# Designing a minibinder for a Ferrimonas Sel1 repeat protein

The target is a Sel1 repeat family protein from Ferrimonas.

Target sequence: MKRLLLLLTSMLMLAPAKAELQVVELYSQDELLQMIRANTHLIQMKRDDCQLLEDVRAHAKILKEPAYQMLWGDMLMYGVCVDEDVRRGFSFLEAAGNAGLADAHEQLGRYYQRGEFTVVSPDKAVHFYKLAAEQGHLRAQFSLAKMYINGFGAPRDYPQAYRWLFERVYEYPELKQEADQLLAQLSQKIPGGVVESIQADRKFQDEYR

Starting binder: MIDYKKLSEEELAKELVKVYKKAKGNFAKFIEAISDDMFDAMEEKFGDKLLNQGQDIQDELDKLA

Co-folded model of the target and the binder:
């Protein structure tokens, strides 16, 4: 009885300190993509005390997973957990976008539109926003429409941006209100017959579903 | 001292803007300066807008600053 009590006491003294303070598990693709979409992924890396640094590096550089390429690229762009390296960071953002991550394309669009980390280039901004918009990225579709309203891009491309906004279903009233404002403005840049055709085409498709 | 979770959205936004202005609009310095309690409050009050309504933390801070 006394030896059994001593063994139980020793096991209790060895067990508790480790369970909740040491484990930062690698984020799943879905968890990481949610943080990227919210733009909180860099704050989370800092909050984790940079414990995942080497795992993130490996998943970006060796495994070439697009969400990890974007995370690693952003860590380099802003000097989070690593020394700032804008050139390498930009390369990883491009790799993530080229692998199909719409969020990286939208971010590159912003960089070229605003001259962040690069020289302002409206043509490149339109290009990258278009790539993200084709993949259904909400913010990219809105930003692209705003650029077209301001006379950027090729006018032959304006009807497709109108179609994306017009055909999208909006769950939130603020988004629908913004979309309706953009649709009204963008329609002034498009021949009226083309706008009418887009609206009629949706009714035709709904009828033959 | 401040219980950020009890602030209104407007009051919390003002506190976040104070941190951003002290960082001189530098997002990397904002990331360093934001406390865990302030970040938790931000996610609680603004998380749906950030995740589902296309809002971006840096853009919203730039607008408000």
């Amino acid at each position: 009885m006394k030896r059994l009590l001593l063994l139980l006491t020793s096991m209790l003294m060895l067990a508790p300190a480790k369970a909740e303070l040491q484990v930062v598990e690698l984020y799943s693709q879905d968890e990481l993509l949610q943080m990227i979409r919210a733009n909180t992924h860099l704050i989370q890396m800092k909050r984790d005390d940079c414990q995942l640094l080497e795992d993130v590096r490996a998943h970006a550089k060796i495994l070439k997973e697009p969400a990890y390429q974007m995370l690693w690229g952003d860590m380099l762009m802003y000097g989070v957990c690593v020394d700032e390296d804008v050139r390498r960071g930009f390369s990883f953002l491009e790799a993530a976008g080229n692998a199909g991550l719409a969020d990286a394309h939208e971010q590159l669009g912003r960089y070229y539109q605003r001259g962040e980390f690069t020289v302002v280039s409206p043509d490149k901004a339109v290009h990258f926003y278009k790539l993200a918009a084709e993949q259904g990225h909400l913010r990219a579709q809105f930003s692209l429409a705003k650029m077209y309203i301001n006379g950027f891009g090729a006018p032959r491309d304006y009807p497709q941006a109108y179609r994306w906004l017009f055909e999208r279903v909006y769950e939130y009233p603020e988004l629908k209100q913004e979309a309706d404002q953009l649709l009204a403005q963008l329609s002034q840049k498009i021949p009226g017959g083309v706008v009418e055709s887009i609206q009629a085409d949706r009714k035709f498709q709904d009828e033959y579903r | 001292m401040i219980d950020y979770k009890k602030l209104s959205e407007e009051e919390l936004a003002k506190e976040l803007v104070k941190v951003y202005k002290k960082a001189k609009g530098n997002f990397a310095k904002f990331i360093e300066a934001i406390s865990d309690d302030m970040f938790d409050a931000m996610e609680e009050k603004f998380g749906d807008k950030l995740l589902n309504q296309g809002q971006d933390i840096q853009d919203e801070l730039d607008k408000l600053a």

All structures and binding outcomes here are computed predictions, not assay results.

## F39H and I57T

The first design mutates the binder from F to H at position 39 and I to T at position 57. F39 rests against the target's T40, I43 and R47, while I57 grazes target residues 38 to 40. Is affinity predicted to rise or fall?

It falls sharply, and no reliable pose emerges. Both mutations make hydrophobic side chains more polar, which may weaken packing.

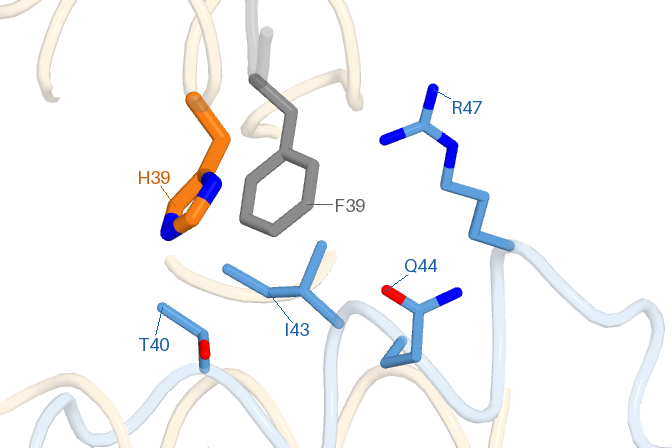
F39H (old side chain gray, new orange) laid onto the earlier pose, with target T40, I43, Q44 and R47 in blue. Throughout, dashed lines are the polar contacts of just the one model drawn; the text follows the consensus of the predictions, so the two can differ.

## I34E

The binder's loop residue I34 contacts target I43 and hydrogen-bonds through the backbone to target K46. What is the expected effect of I to E at position 34?

Binding is expected to be far weaker, with no convincing placement. A carboxylate probably sits poorly against a hydrophobic neighbor.

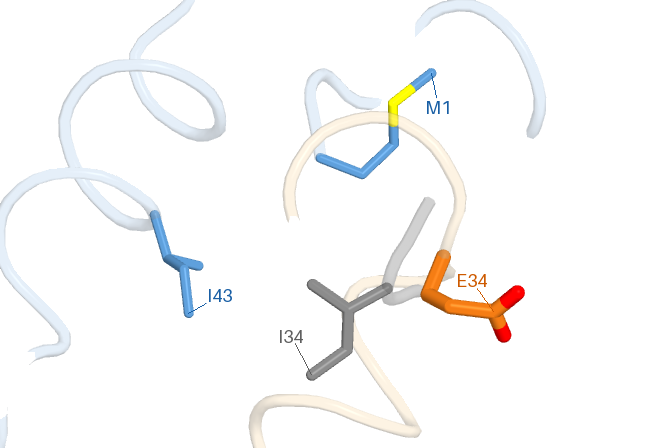
I34E with target M1 and I43.

## K24G, E43K and D56N

Next come K to G at position 24, E to K at 43 and D to N at 56. K24 has no steady contact, E43 brushes target T40 and R47, and D56 hydrogen-bonds to target N39. Does the model find a stronger partner?

Yes, a much stronger one, which becomes the current lead. N56 lies against target R139, and the binder's I31, F39 and L51 add contacts with target V80, Q44 and R37, respectively. This broader packing may outweigh placing K43 near the like-charged target R47, which also loses its salt bridge to binder D36. No single mutation can be credited.

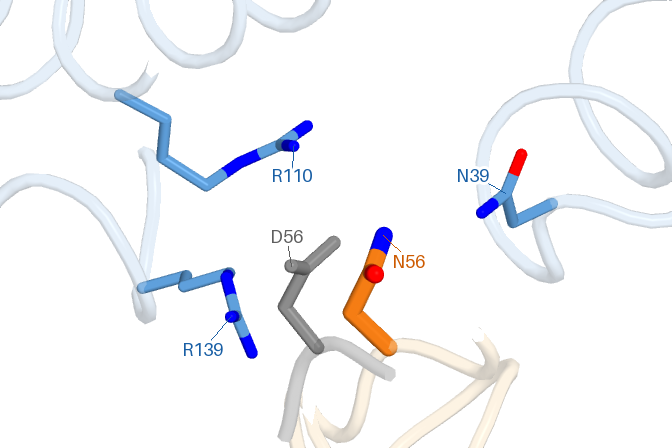
D56N with target N39, R110 and R139.

## F27I, F39I and G54L

This design makes F to I at positions 27 and 39, and G to L at 54. F27 touches target Y78, F39 covers target T40, I43, Q44 and R47, and G54's backbone bonds to target R139. Is it predicted to be the better binder?

No, it is predicted to be far worse, without a dependable pose. Isoleucine may cover less surface than the rings, or the loop may need glycine's flexibility.

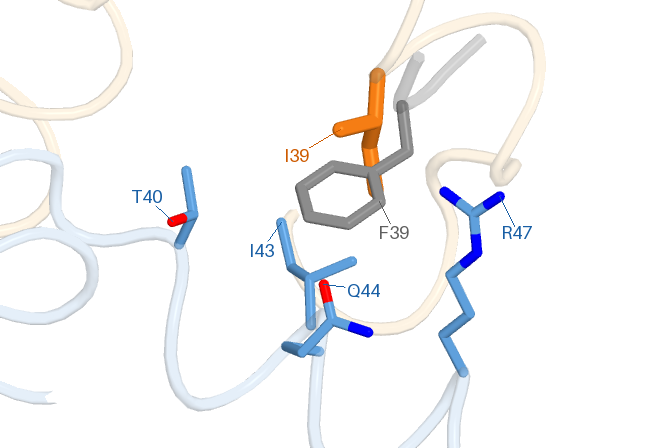
F39I laid onto the earlier pose, with target T40, I43, Q44 and R47.

## E32D, D48M and N52R

Now try E to D at position 32, D to M at 48 and N to R at 52. E32 skims target K46, while D48 hydrogen-bonds to target Y172 and N52 leans on it. Is predicted binding preserved, improved or reduced?

It is greatly reduced, and the complex is uncertain. Methionine cannot replace aspartate's hydrogen bond, and arginine may crowd the tyrosine.

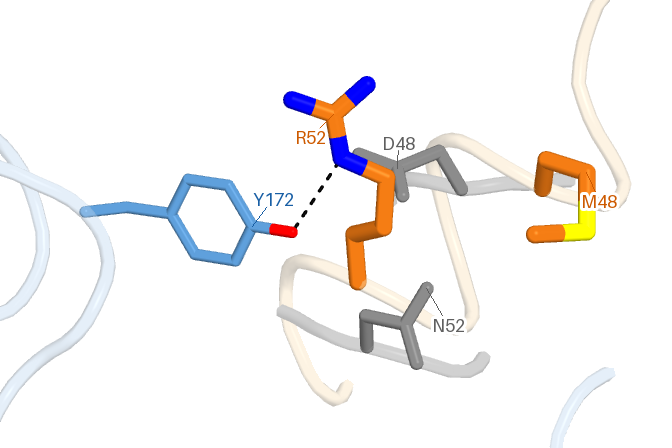
N52R and D48M with target Y172.

## Q53L

The binder's Q53, in helix 3, nestles against target Y172 and L175. Going by the predictions, would you regret ordering Q to L at position 53?

Probably, since modelled binding is far worse. The pose shifts and L53 has no steady contact. Binder F27 gains target L42 and V80, but binder A28, I31 and I34 lose packing contacts. Why leucine fails to settle here is unclear.

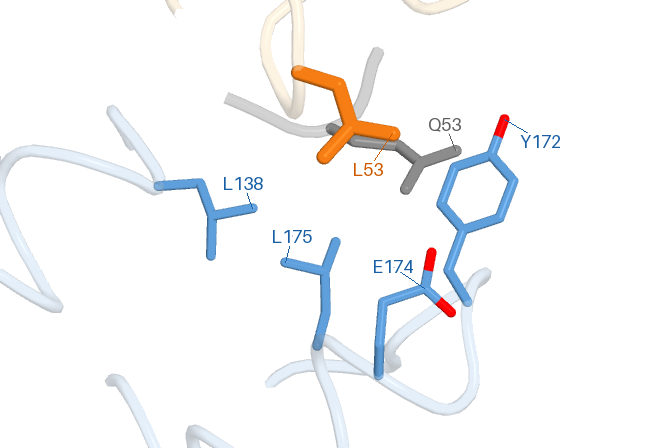
Q53L with target L138, Y172, E174 and L175.

## Q53N

Q to N at position 53 shortens the side chain touching target Y172 and L175. Does this design gain or lose predicted affinity?

It loses a great deal. N53 keeps both neighbors and binder N56 gains a hydrogen bond to target N39, but binder D48 loses its bond to Y172. These small changes hardly explain the drop.

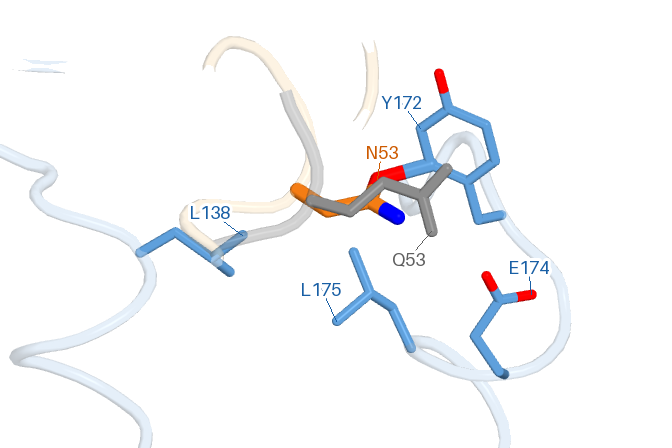
Q53N with target L138, Y172, E174 and L175.

## F39A, Q53L and Q55Y

This design combines F to A at position 39, Q to L at 53 and Q to Y at 55. F39 spans target T40, I43, Q44 and R47, Q53 meets target Y172 and L175, and Q55 grazes target R139. What should we expect for binding?

Expect a steep decline, with no trustworthy pose. Alanine removes a broad packing surface, though leucine at 53 already fares badly alone.

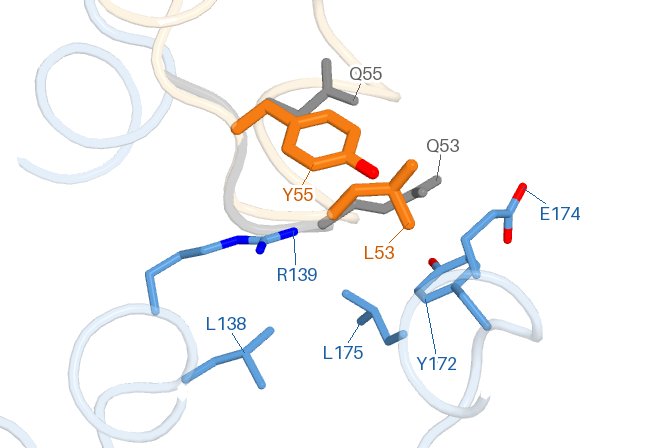
Q53L and Q55Y with target L138, R139, Y172, E174 and L175.

## M1I, Q53R and Q55D

Here we have M to I at position 1, Q to R at 53 and Q to D at 55. M1 has no lasting contact, Q53 rests on target Y172 and L175, and Q55 lightly touches target R139. Is this a stronger predicted partner than the current lead?

No, a weaker one. R53 forms a salt bridge with target E174 and keeps L175 but leaves Y172, while D55 pairs with R139. Exposed charge pairs may repay too little of the cost of shedding water.

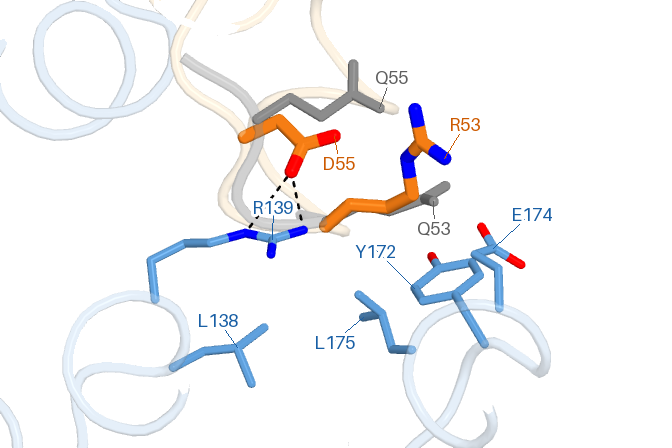
Q53R and Q55D with target L138, R139, Y172, E174 and L175.

## K22N, A28K and F30L

Consider K to N at position 22, A to K at 28 and F to L at 30. K22 has no steady contact, A28 sits against target Y78, and F30 brushes target I43. Is this predicted to bind better?

No, far worse. K28 keeps Y78 and adds a salt bridge to target E84, while L30 loses touch with the target. Losing the ring might loosen helix 2, but the cause is not isolated.

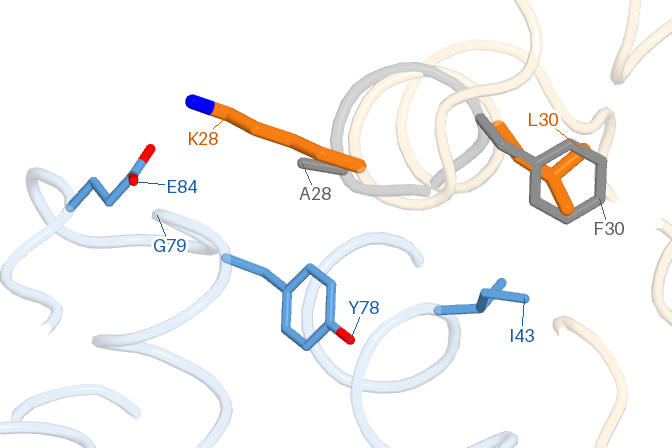
A28K and F30L with target I43, Y78, G79 and E84.

## K22T, D36I and K43T

The mutations are K to T at positions 22 and 43, and D to I at 36. K22 makes no stable contact, D36 lies against target R47, and K43 is near that same arginine. Does modelled binding hold, improve or decline?

It declines steeply. I36 still touches R47, and T43 only grazes target T40. Removing a like charge is evidently not enough; losing an acid beside the arginine may matter more.

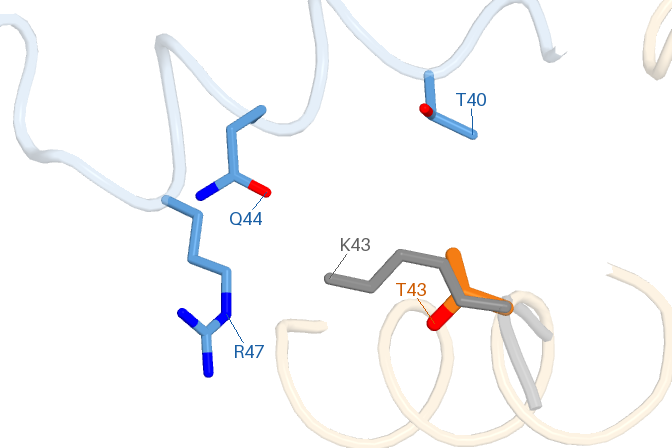
K43T with target T40, Q44 and R47.

## I34M, L51V and Q58N

Take I to M at position 34, L to V at 51 and Q to N at 58. I34 contacts target I43, L51 meets target Q34 and R37, and Q58 hydrogen-bonds to target Y78. Do the predictions make this an order to regret?

Probably, as predicted binding is much poorer and no credible pose appears. Valine and asparagine may fall short of their partners, and methionine changes the shape offered to I43.

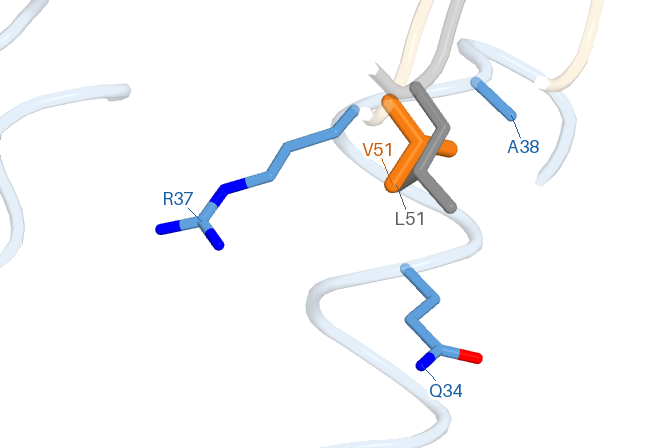
L51V with target Q34, R37 and A38.

## D36E and L50F

This design enlarges two side chains, with D to E at position 36 and L to F at 50. D36 touches target R47, and L50 touches target A38. Is predicted affinity gained or lost?

Much is lost. Both contacts persist and binder K43 reaches target T40, but binder L51 leaves target R37. The added bulk may nudge helix 3, though the contacts explain little.

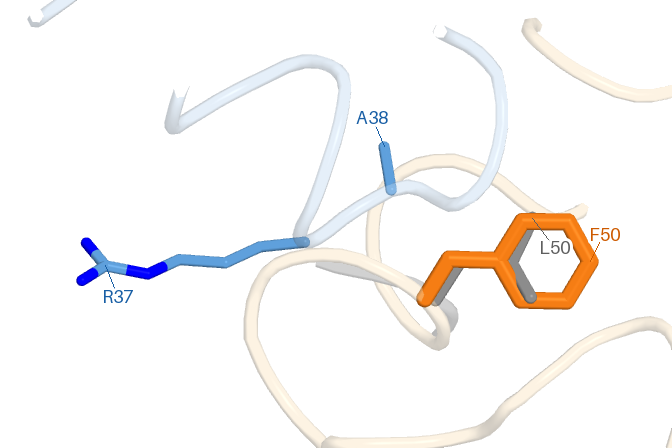
L50F with target R37 and A38.

## E32K

E to K at position 32 reverses the charge of a helix 2 residue that only skims target K46. What effect on binding is expected?

Binding is expected to improve, and this design becomes the current lead. K32 hydrogen-bonds to the backbone of target G79, binder I31 gains a backbone bond to K46, and binder I57 settles on target T40. Lysine can donate to a backbone carbonyl as an acid cannot, which may help seat the helix.

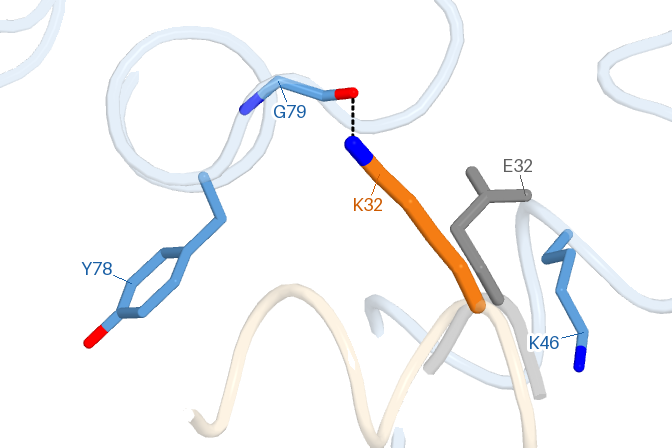
E32K with target K46, Y78 and G79.

## Q53L and Q55L

Now make Q to L at positions 53 and 55. In the current lead, Q53 lies on target Y172 and L175, and Q55 has a backbone bond to target R139. Does the target get a stronger predicted partner?

Yes, and both mutations are kept. L53 packs against target Y172, E174 and L175 and bonds through the backbone to R139, while L55 makes only glancing contacts. Binder K43 gains a hydrogen bond to target Q44, and K32 trades target G79 for a backbone bond to K46. At target Y78, binder I31 replaces F27, and binder D48 loses Y172. Since leucine at 53 fares badly in earlier designs, its fit probably depends on L55, K32 or both.

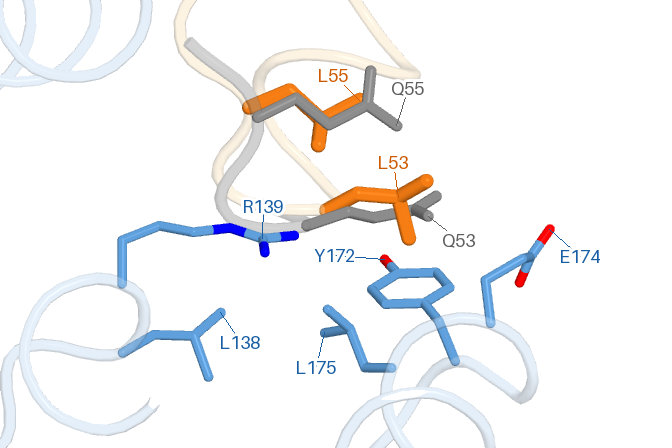
Q53L and Q55L with target L138, R139, Y172, E174 and L175.

## What the predictions favor

The best design carries K24G, E32K, E43K, Q53L, Q55L and D56N. It has a confidently modelled interface and is predicted to bind far better than the start.

Its sequence: MIDYKKLSEEELAKELVKVYKKAGGNFAKFIKAISDDMFDAMKEKFGDKLLNLGLNIQDELDKLA

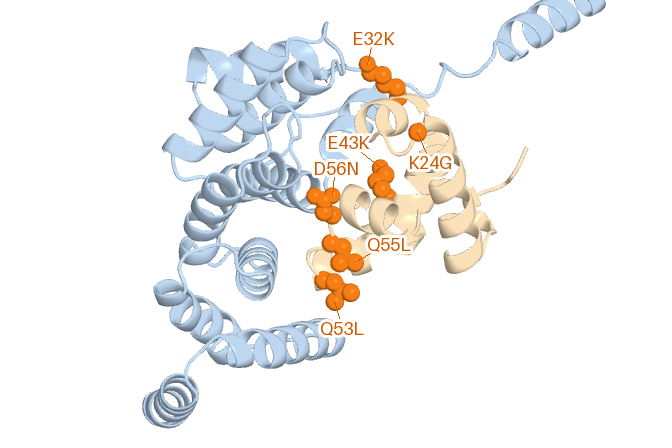
The final complex, with the target pale blue, the binder pale orange and mutated side chains as orange spheres.

The predictions favor hydrophobic cover for target I43 and its neighbors, supplied by binder F30, I31, I34 and F39, with A28 against target Y78 and L50 and L51 against target A38 and Q34. Lysine suits binder position 32. Leucine at 53 suits the target's Y172 and L175 patch, but only in the design that also has K32 and L55.

Polar contacts complete the interface. Binder D40 and D59 pair with target R47 and R114, N52 bonds to target Y172, and N56 and Q58 bond to target N39. Backbone bonds engage target K46 and R139.

The predictions argue against an acid at binder position 34 and asparagine at 53. Replacing F39 or enlarging positions 36 and 50 also looks risky, though these are tested only in combinations. Avoid judging a mutation by a new salt bridge alone, since both designs that gain one at a mutated position are predicted to bind more weakly.